Q: What is the target here, and what are the two starting sequences?

A: The target is a bacterial arsenate reductase of the glutaredoxin type, and the chain shown may be only one domain of it. The binder is a minibinder of 84 residues.

Target sequence: MLKRIFNTSNELSKTIQLLGYNAEDLIRKNEAIFKEKYKGKSLRETEWVAAMIEHPKLMERPIVIGEKKAVVARPAEKLLELL
Starting binder sequence: HSEEEEEELEAFFKRQLSELFEEILREMAKQQEPPEDEDDFDNYVFDLEDVKERFRIYLKRILKKIKKSDDARYYFRRLLKLVQ

Computed backbone of the complex, before any changes:
């Protein structure tokens, strides 16, 4: 099933664990909303997750989620890591 | 050595597969929502099995259209194996 955004902070947090990331690693720092509200701030893990739930444009994309791993599929070759 | 040949062949097919993945992800993203809310592609999350199933359907369709080229059929069957 295709998914446009995460519905809950718990769902996104589990995906970040599958990526092997800290939440900040998933943040797109070139977005206007990042520069406006978040640049220069030292947020906790849960606060970065909440920021991405509130502002989905902050997330790196696309994300492909497998059973034991996930990847940001940019470049698309990253998908090979899941096969 | 047959192990070396199989690794080189698999690397070739993996490269070919990665070139097709980007196109398939973009097409799956377009089907999720009508165009025109700026970059509809920015927030997509995909399940791996859905991506693989879309790719299997695509490859099987190509294989059914190729009737006479044994080399081409072999090529696409190798790609299909990678997305099992």

Q: Which part of the target does the binder sit on, and how are the designs judged?

A: The site combines three surfaces of the target: the loop at its start, Met1 to Phe6; the strand Ile63 to Ile65 with nearby Arg61, Pro62 and Gly66; and a helix near its end, with Ala76, Glu77, Leu79, Leu80 and Leu82. It is largely greasy, with positive charge at Lys3, Arg4, Arg61 and Arg74. The binder lays its first helix along the target's end helix and pairs a short strand with the target's strand. All structures are computed, and the effect of each mutation is read from a prediction model's score for the interface, not from a measurement. Whether any design really binds is unknown.

Q: The first step puts isoleucine in place of Phe21, in the binder's first helix. How does it fare?

A: It scores level with the parent sequence, which stays as it is. Phe21 packs against Leu79 and Leu83 of the target. Ile21 touches Ala76, Leu79 and Leu80 instead, while the binder's Lys52 now covers Leu83. One greasy side chain replaces another on a greasy patch, which probably explains the small effect.

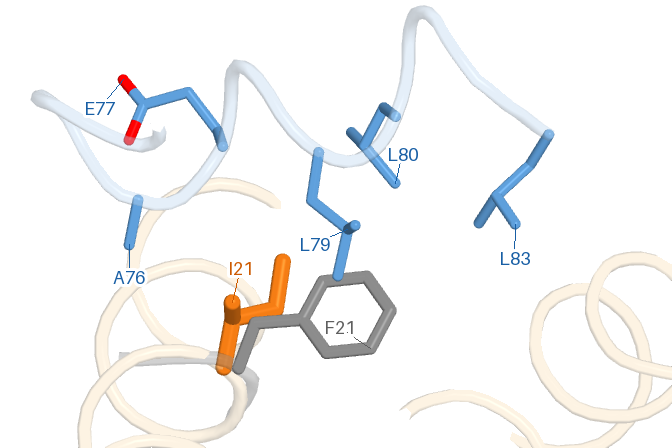
Phe21 (gray) and its replacement isoleucine (orange) on the binder, near target residues Ala76, Glu77, Leu79, Leu80 and Leu83 (blue). Each close-up shows one of several predicted models, with close polar atoms joined by dashes; a bond that most other predictions lack is treated as absent in the text.

Q: Next comes threonine in place of Leu48, at the start of the binder's third helix. What happens?

A: Predicted affinity falls by a large margin, and the parent sequence is kept. Leu48 packs against Val64, Gly66 and Leu82 of the target, and its backbone hydrogen-bonds with the backbone of Ile65. With Thr48 the model gives no trustworthy arrangement of the two chains, so new contacts cannot be read. A likely reason is that threonine is smaller and more polar than leucine, and so fills a greasy spot poorly.

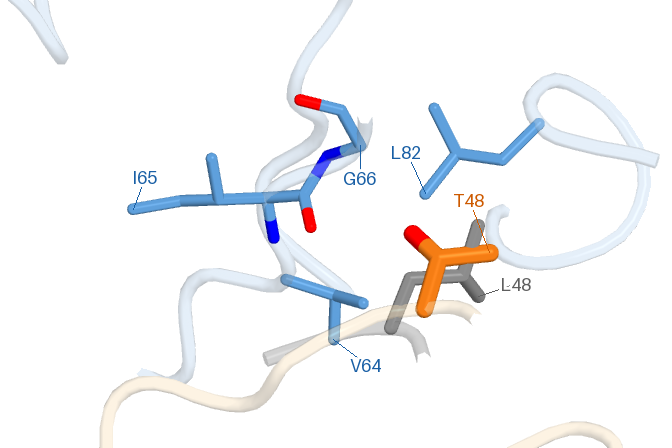
Leu48 and its replacement threonine, with target residues Val64, Ile65, Gly66 and Leu82.

Q: What does isoleucine do in place of Val45, in the binder's strand?

A: It scores above the parent sequence and becomes the new parent. Val45 touches Lys3, Phe6, Ile63 and Ile65 of the target, and its backbone bonds with that of Lys3. Ile45 keeps the backbone bond and packs on Lys3, Ile5, Phe6 and Ile65. The extra carbon probably fills this greasy pocket a little better. Nearby, the binder's Asp42 loses a backbone hydrogen bond to Arg61, while Asn43 and Tyr44 gain contacts with Arg61 and Leu2.

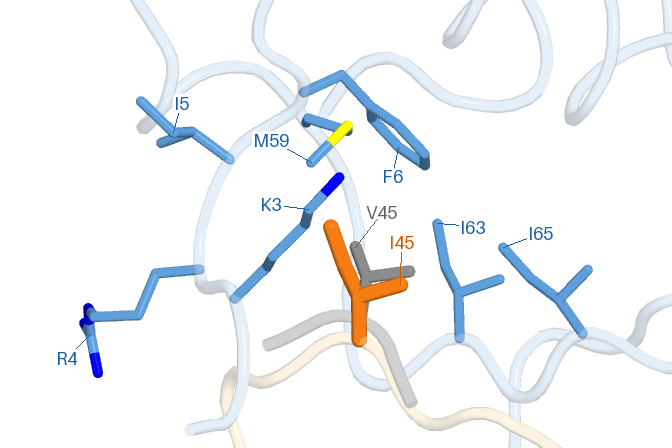
Val45 and its replacement isoleucine, with target residues Lys3, Arg4, Ile5, Phe6, Met59, Ile63 and Ile65.

Q: With Ile45 now in the parent sequence, what follows from tryptophan in place of Asp40, in the second helix?

A: Predicted affinity shows no real change, so the parent sequence stands. Asp40 has no steady contact with the target in this model, whereas Trp40 lies against Arg4. The large aromatic ring gains a contact but also gives up a negative charge near a positive residue, and the two effects may roughly cancel.

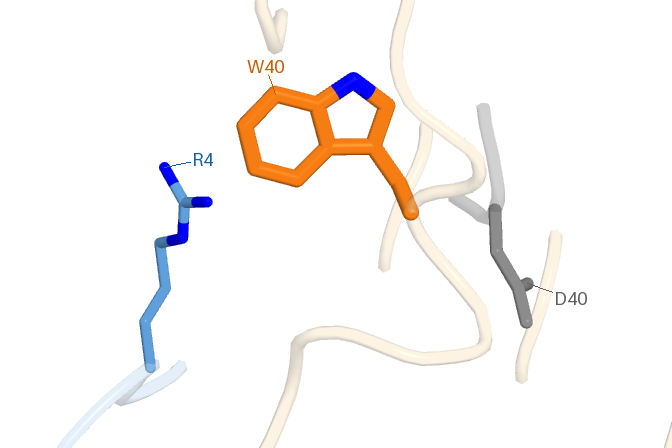
Asp40 and its replacement tryptophan near target residue Arg4, with the old binder laid onto the new pose.

Q: Leu48 comes up again, this time with asparagine in its place. Does the outcome differ from threonine's?

A: No, it scores far below the parent sequence, which is retained. The parent's Leu48 still covers Val64, Gly66 and Leu82 and pairs with Ile65 through its backbone. With Asn48 the predicted complex is again too uncertain for its contacts to be read. Asparagine is polar, and the greasy target residues here offer its side chain little in return, which is the probable cause.

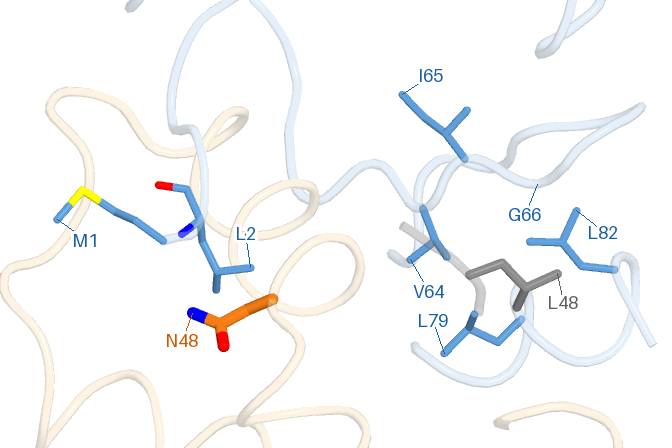
Leu48 and its replacement asparagine, the variant laid onto the earlier design's pose, with target residues Met1, Leu2, Val64, Ile65, Gly66, Leu79 and Leu82.

Q: What about tryptophan in place of Asp42, in the second helix?

A: Predicted affinity decreases, and the parent sequence stays. Asp42 only grazes Arg61, Pro62 and Arg74 of the target, while Trp42 packs properly on Pro62. On contacts alone that looks like a gain, so the contacts do not explain the lower score.

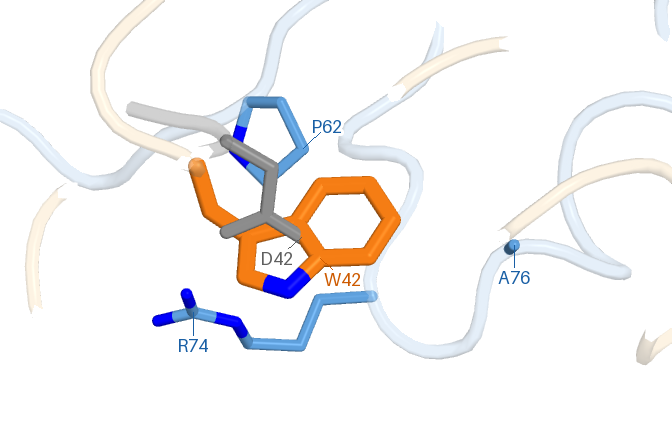
Asp42 and its replacement tryptophan, with target residues Pro62, Arg74 and Ala76.

Q: And isoleucine in place of Lys52, in the third helix?

A: It scores about the same as the parent sequence, which is unchanged. Lys52 rests against Leu83, close to the end of the target chain, and Ile52 makes only a fleeting contact there. Losing this one touch seems to cost little, which suggests that the position lies at the margin of the interface.

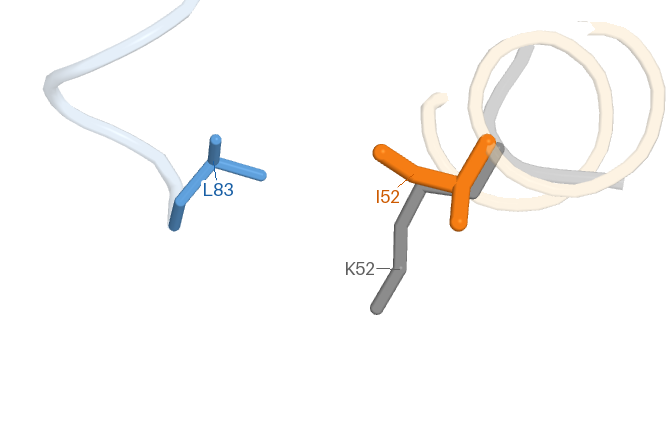
Lys52 and its replacement isoleucine, with target residue Leu83.

Q: Isoleucine also goes in place of Met28, in the first helix. What is the result?

A: Predicted affinity falls, and the parent sequence is kept. Both Met28 and Ile28 pack on the target's Leu2, and the binder's Ser18 even gains a hydrogen bond to Glu77. The list of contacts therefore doesn't account for the drop. Methionine is longer and more flexible than isoleucine and may follow Leu2 more closely, but that is only a guess.

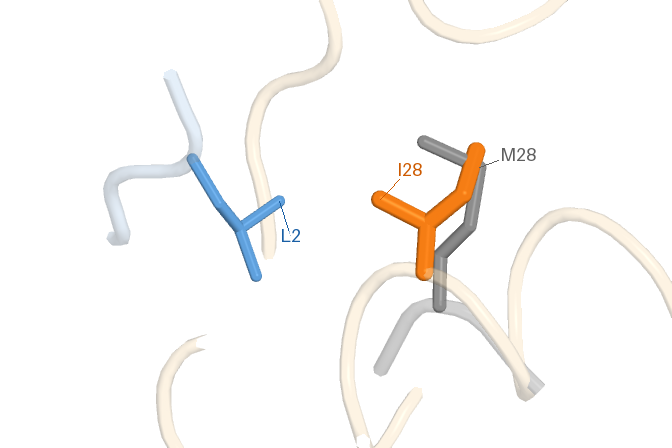
Met28 and its replacement isoleucine, with target residue Leu2.

Q: What if histidine takes the place of Leu48?

A: It scores far below the parent sequence, which remains in place. Leu48 fills the space beside Val64, Gly66 and Leu82, and with His48 the model once more reaches no reliable arrangement. Histidine has a ring, but a polar one, and that probably suits this greasy spot badly, much as threonine and asparagine do.

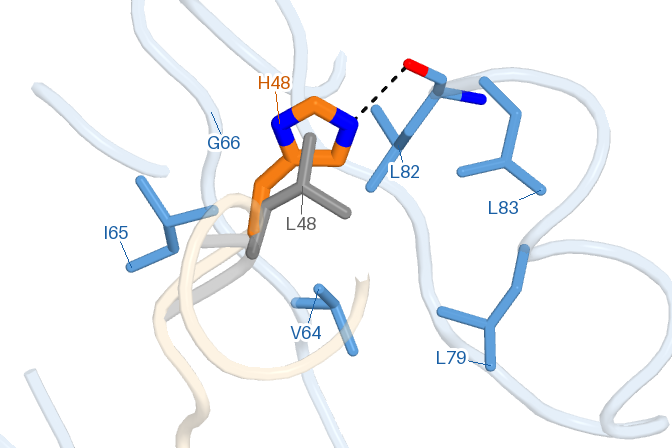
Leu48 and its replacement histidine, with target residues Val64, Ile65, Gly66, Leu79, Leu82 and Leu83.

Q: Moving to the strand, what does glutamate do in place of Phe46?

A: Predicted affinity drops steeply, so the parent sequence stays. Phe46 packs on Leu2, Pro62 and Val64 of the target, and its backbone pairs with Ile63 and Ile65. Glu46 keeps the backbone pairing but loses all the side-chain packing. The binder also shifts, and its Gln32 and Tyr44 both come away from Leu2. A charged side chain facing greasy residues is the likely problem.

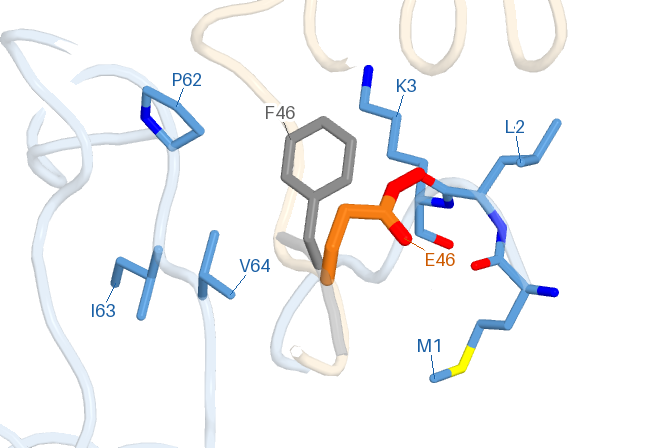
Phe46 and its replacement glutamate, with target residues Met1, Leu2, Lys3, Pro62, Ile63 and Val64.

Q: Does the opposite charge change matters, with arginine in place of Phe46?

A: It does not: this mutation too scores far below the parent sequence, which is retained. Arg46 keeps the backbone pairing with Ile63 and Ile65 and still touches Val64, but it loses Leu2 and Pro62. The binder shifts again, and its Met28 and Gln32 leave Leu2. Since either charge fails, the shared loss of a greasy aromatic ring is the simplest explanation.

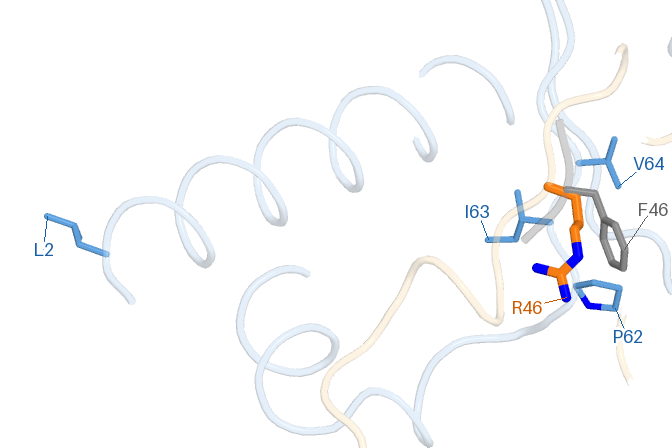
Phe46 and its replacement arginine, with target residues Leu2, Pro62, Ile63 and Val64.

Q: What follows from isoleucine in place of Leu25, in the first helix?

A: The score barely moves, and the parent sequence stands. Leu25 packs on the target's Leu79, while Ile25 has no steady contact. Elsewhere the binder's Phe21 picks up Val64 and Ala73, and Asp42 picks up Arg61. Those new contacts may make up for the lost one.

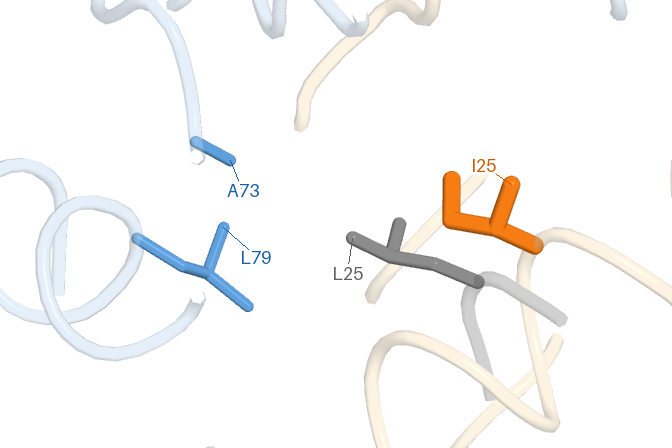
Leu25 and its replacement isoleucine, with target residues Ala73 and Leu79.

Q: Position 42 returns with lysine in place of Asp42. How does it compare?

A: It scores above the parent sequence and is carried forward, alongside Ile45. Asp42 grazes Arg61, Pro62 and Arg74, and Lys42 packs on Pro62. It also brings a positive charge close to Arg74, which should be unfavorable, so the charge doesn't explain the gain. Nearby, the binder's Glu33 forms a salt bridge with Arg4 and Ile45 gains a contact with it, while Asn43 no longer packs on Arg61. Those changes may help, but the cause stays uncertain.

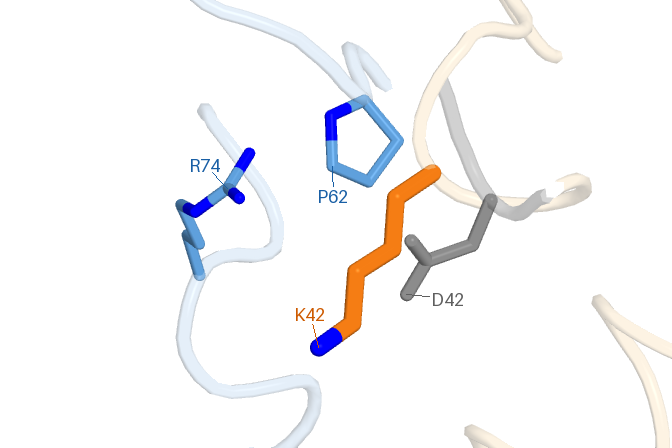
Asp42 and its replacement lysine, with target residues Pro62 and Arg74.

Q: On this new parent sequence, what does glutamate do in place of Asn43, in the second helix?

A: Predicted affinity decreases, and the parent sequence is kept. The backbone of Asn43 hydrogen-bonds to the target's Arg61. Glu43 loses that bond and only brushes Lys3. The first helix adjusts too, with Ser18 leaving Leu80 and Phe21 leaving Ala76 and Glu77. Losing the bond to Arg61 probably matters, though the other shifts may contribute.

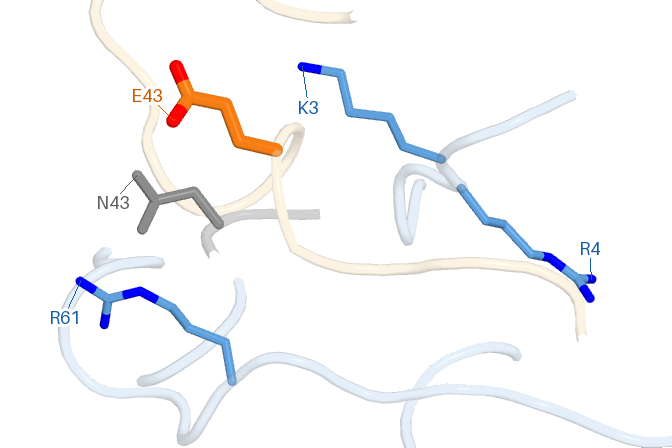
Asn43 and its replacement glutamate, with target residues Lys3, Arg4 and Arg61.

Q: And methionine in place of Ile45, in the strand?

A: It scores below the parent sequence, which stays. Ile45 packs on Lys3, Arg4, Ile5, Phe6 and Ile65 and pairs with the backbone of Lys3. Met45 loses that pairing and reaches Thr15, Met59, Ile63 and Ile65 instead, as the whole binder shifts. The longer side chain probably doesn't fit the space that isoleucine fills.

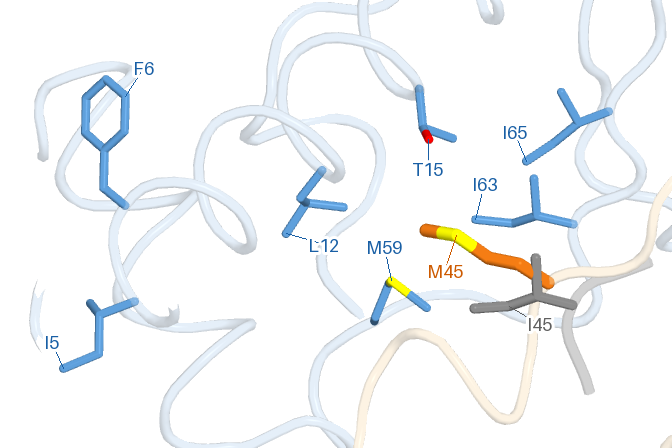
Ile45 and its replacement methionine, with target residues Ile5, Phe6, Leu12, Thr15, Met59, Ile63 and Ile65.

Q: Asparagine is tried again in place of Leu48, now with Ile45 and Lys42 present. Does the new background matter?

A: Not to the outcome: predicted affinity again falls far, and the parent sequence is unchanged. This time the model gives a readable complex. Asn48 keeps the backbone pairing with Ile65 and still touches Val64 and Leu82, but it loses Gly66. Farther off, the binder's Gln32 loses a hydrogen bond to the backbone of Leu2, and Glu22 loses Ala76. A polar side chain among greasy neighbors remains the likeliest reason.

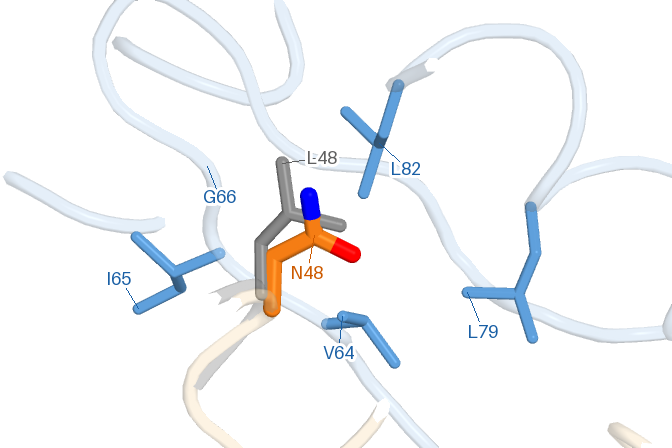
Leu48 and its replacement asparagine in the background with Ile45 and Lys42, with target residues Val64, Ile65, Gly66, Leu79 and Leu82.

Q: Which design is the overall best, then?

A: It is the parent sequence carrying isoleucine at 45 and lysine at 42, and it scores far above the starting design.

Final binder sequence: HSEEEEEELEAFFKRQLSELFEEILREMAKQQEPPEDEDDFKNYIFDLEDVKERFRIYLKRILKKIKKSDDARYYFRRLLKLVQ

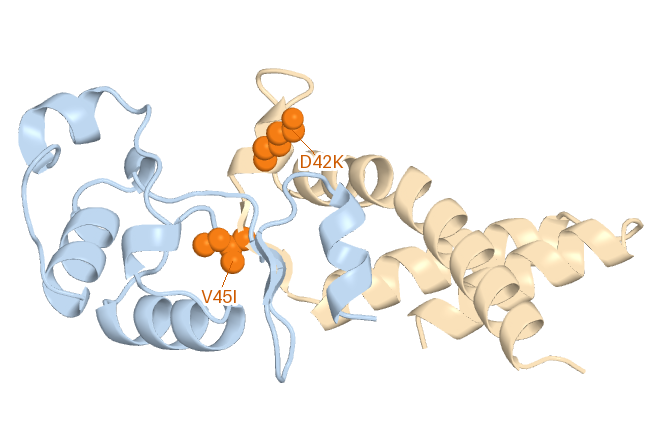
The whole final complex, with the target in pale blue, the binder in pale orange and the side chains that differ from the start as orange spheres.

Q: What does this target want from a binder?

A: The predictions favor a greasy core around the target's strand. Position 48 wants leucine: threonine, histidine and asparagine all fall far short. Position 46 wants phenylalanine, since both charges fail there, though no other greasy residue is tested. Position 45 favors isoleucine over the smaller valine and the longer methionine. In each case backbone pairing with the target's strand or first loop supports the side chain, but at 46 and 48 it persists in poor variants, so it isn't enough alone.

Around that core, asparagine is preferred to glutamate at 43, and methionine to isoleucine at 28. Lysine is preferred at 42, where tryptophan scores below aspartate, but the contacts give no clear rule for that position. Positions 21, 25, 40 and 52 each tolerate the one mutation tried, so they look like places for variation, though changing several together is untested. Acids near Arg4, such as Glu33 and Asp40 in the final model, form salt bridges that suit its charge. Above all, the predictions advise against polar or charged side chains at 46 and 48.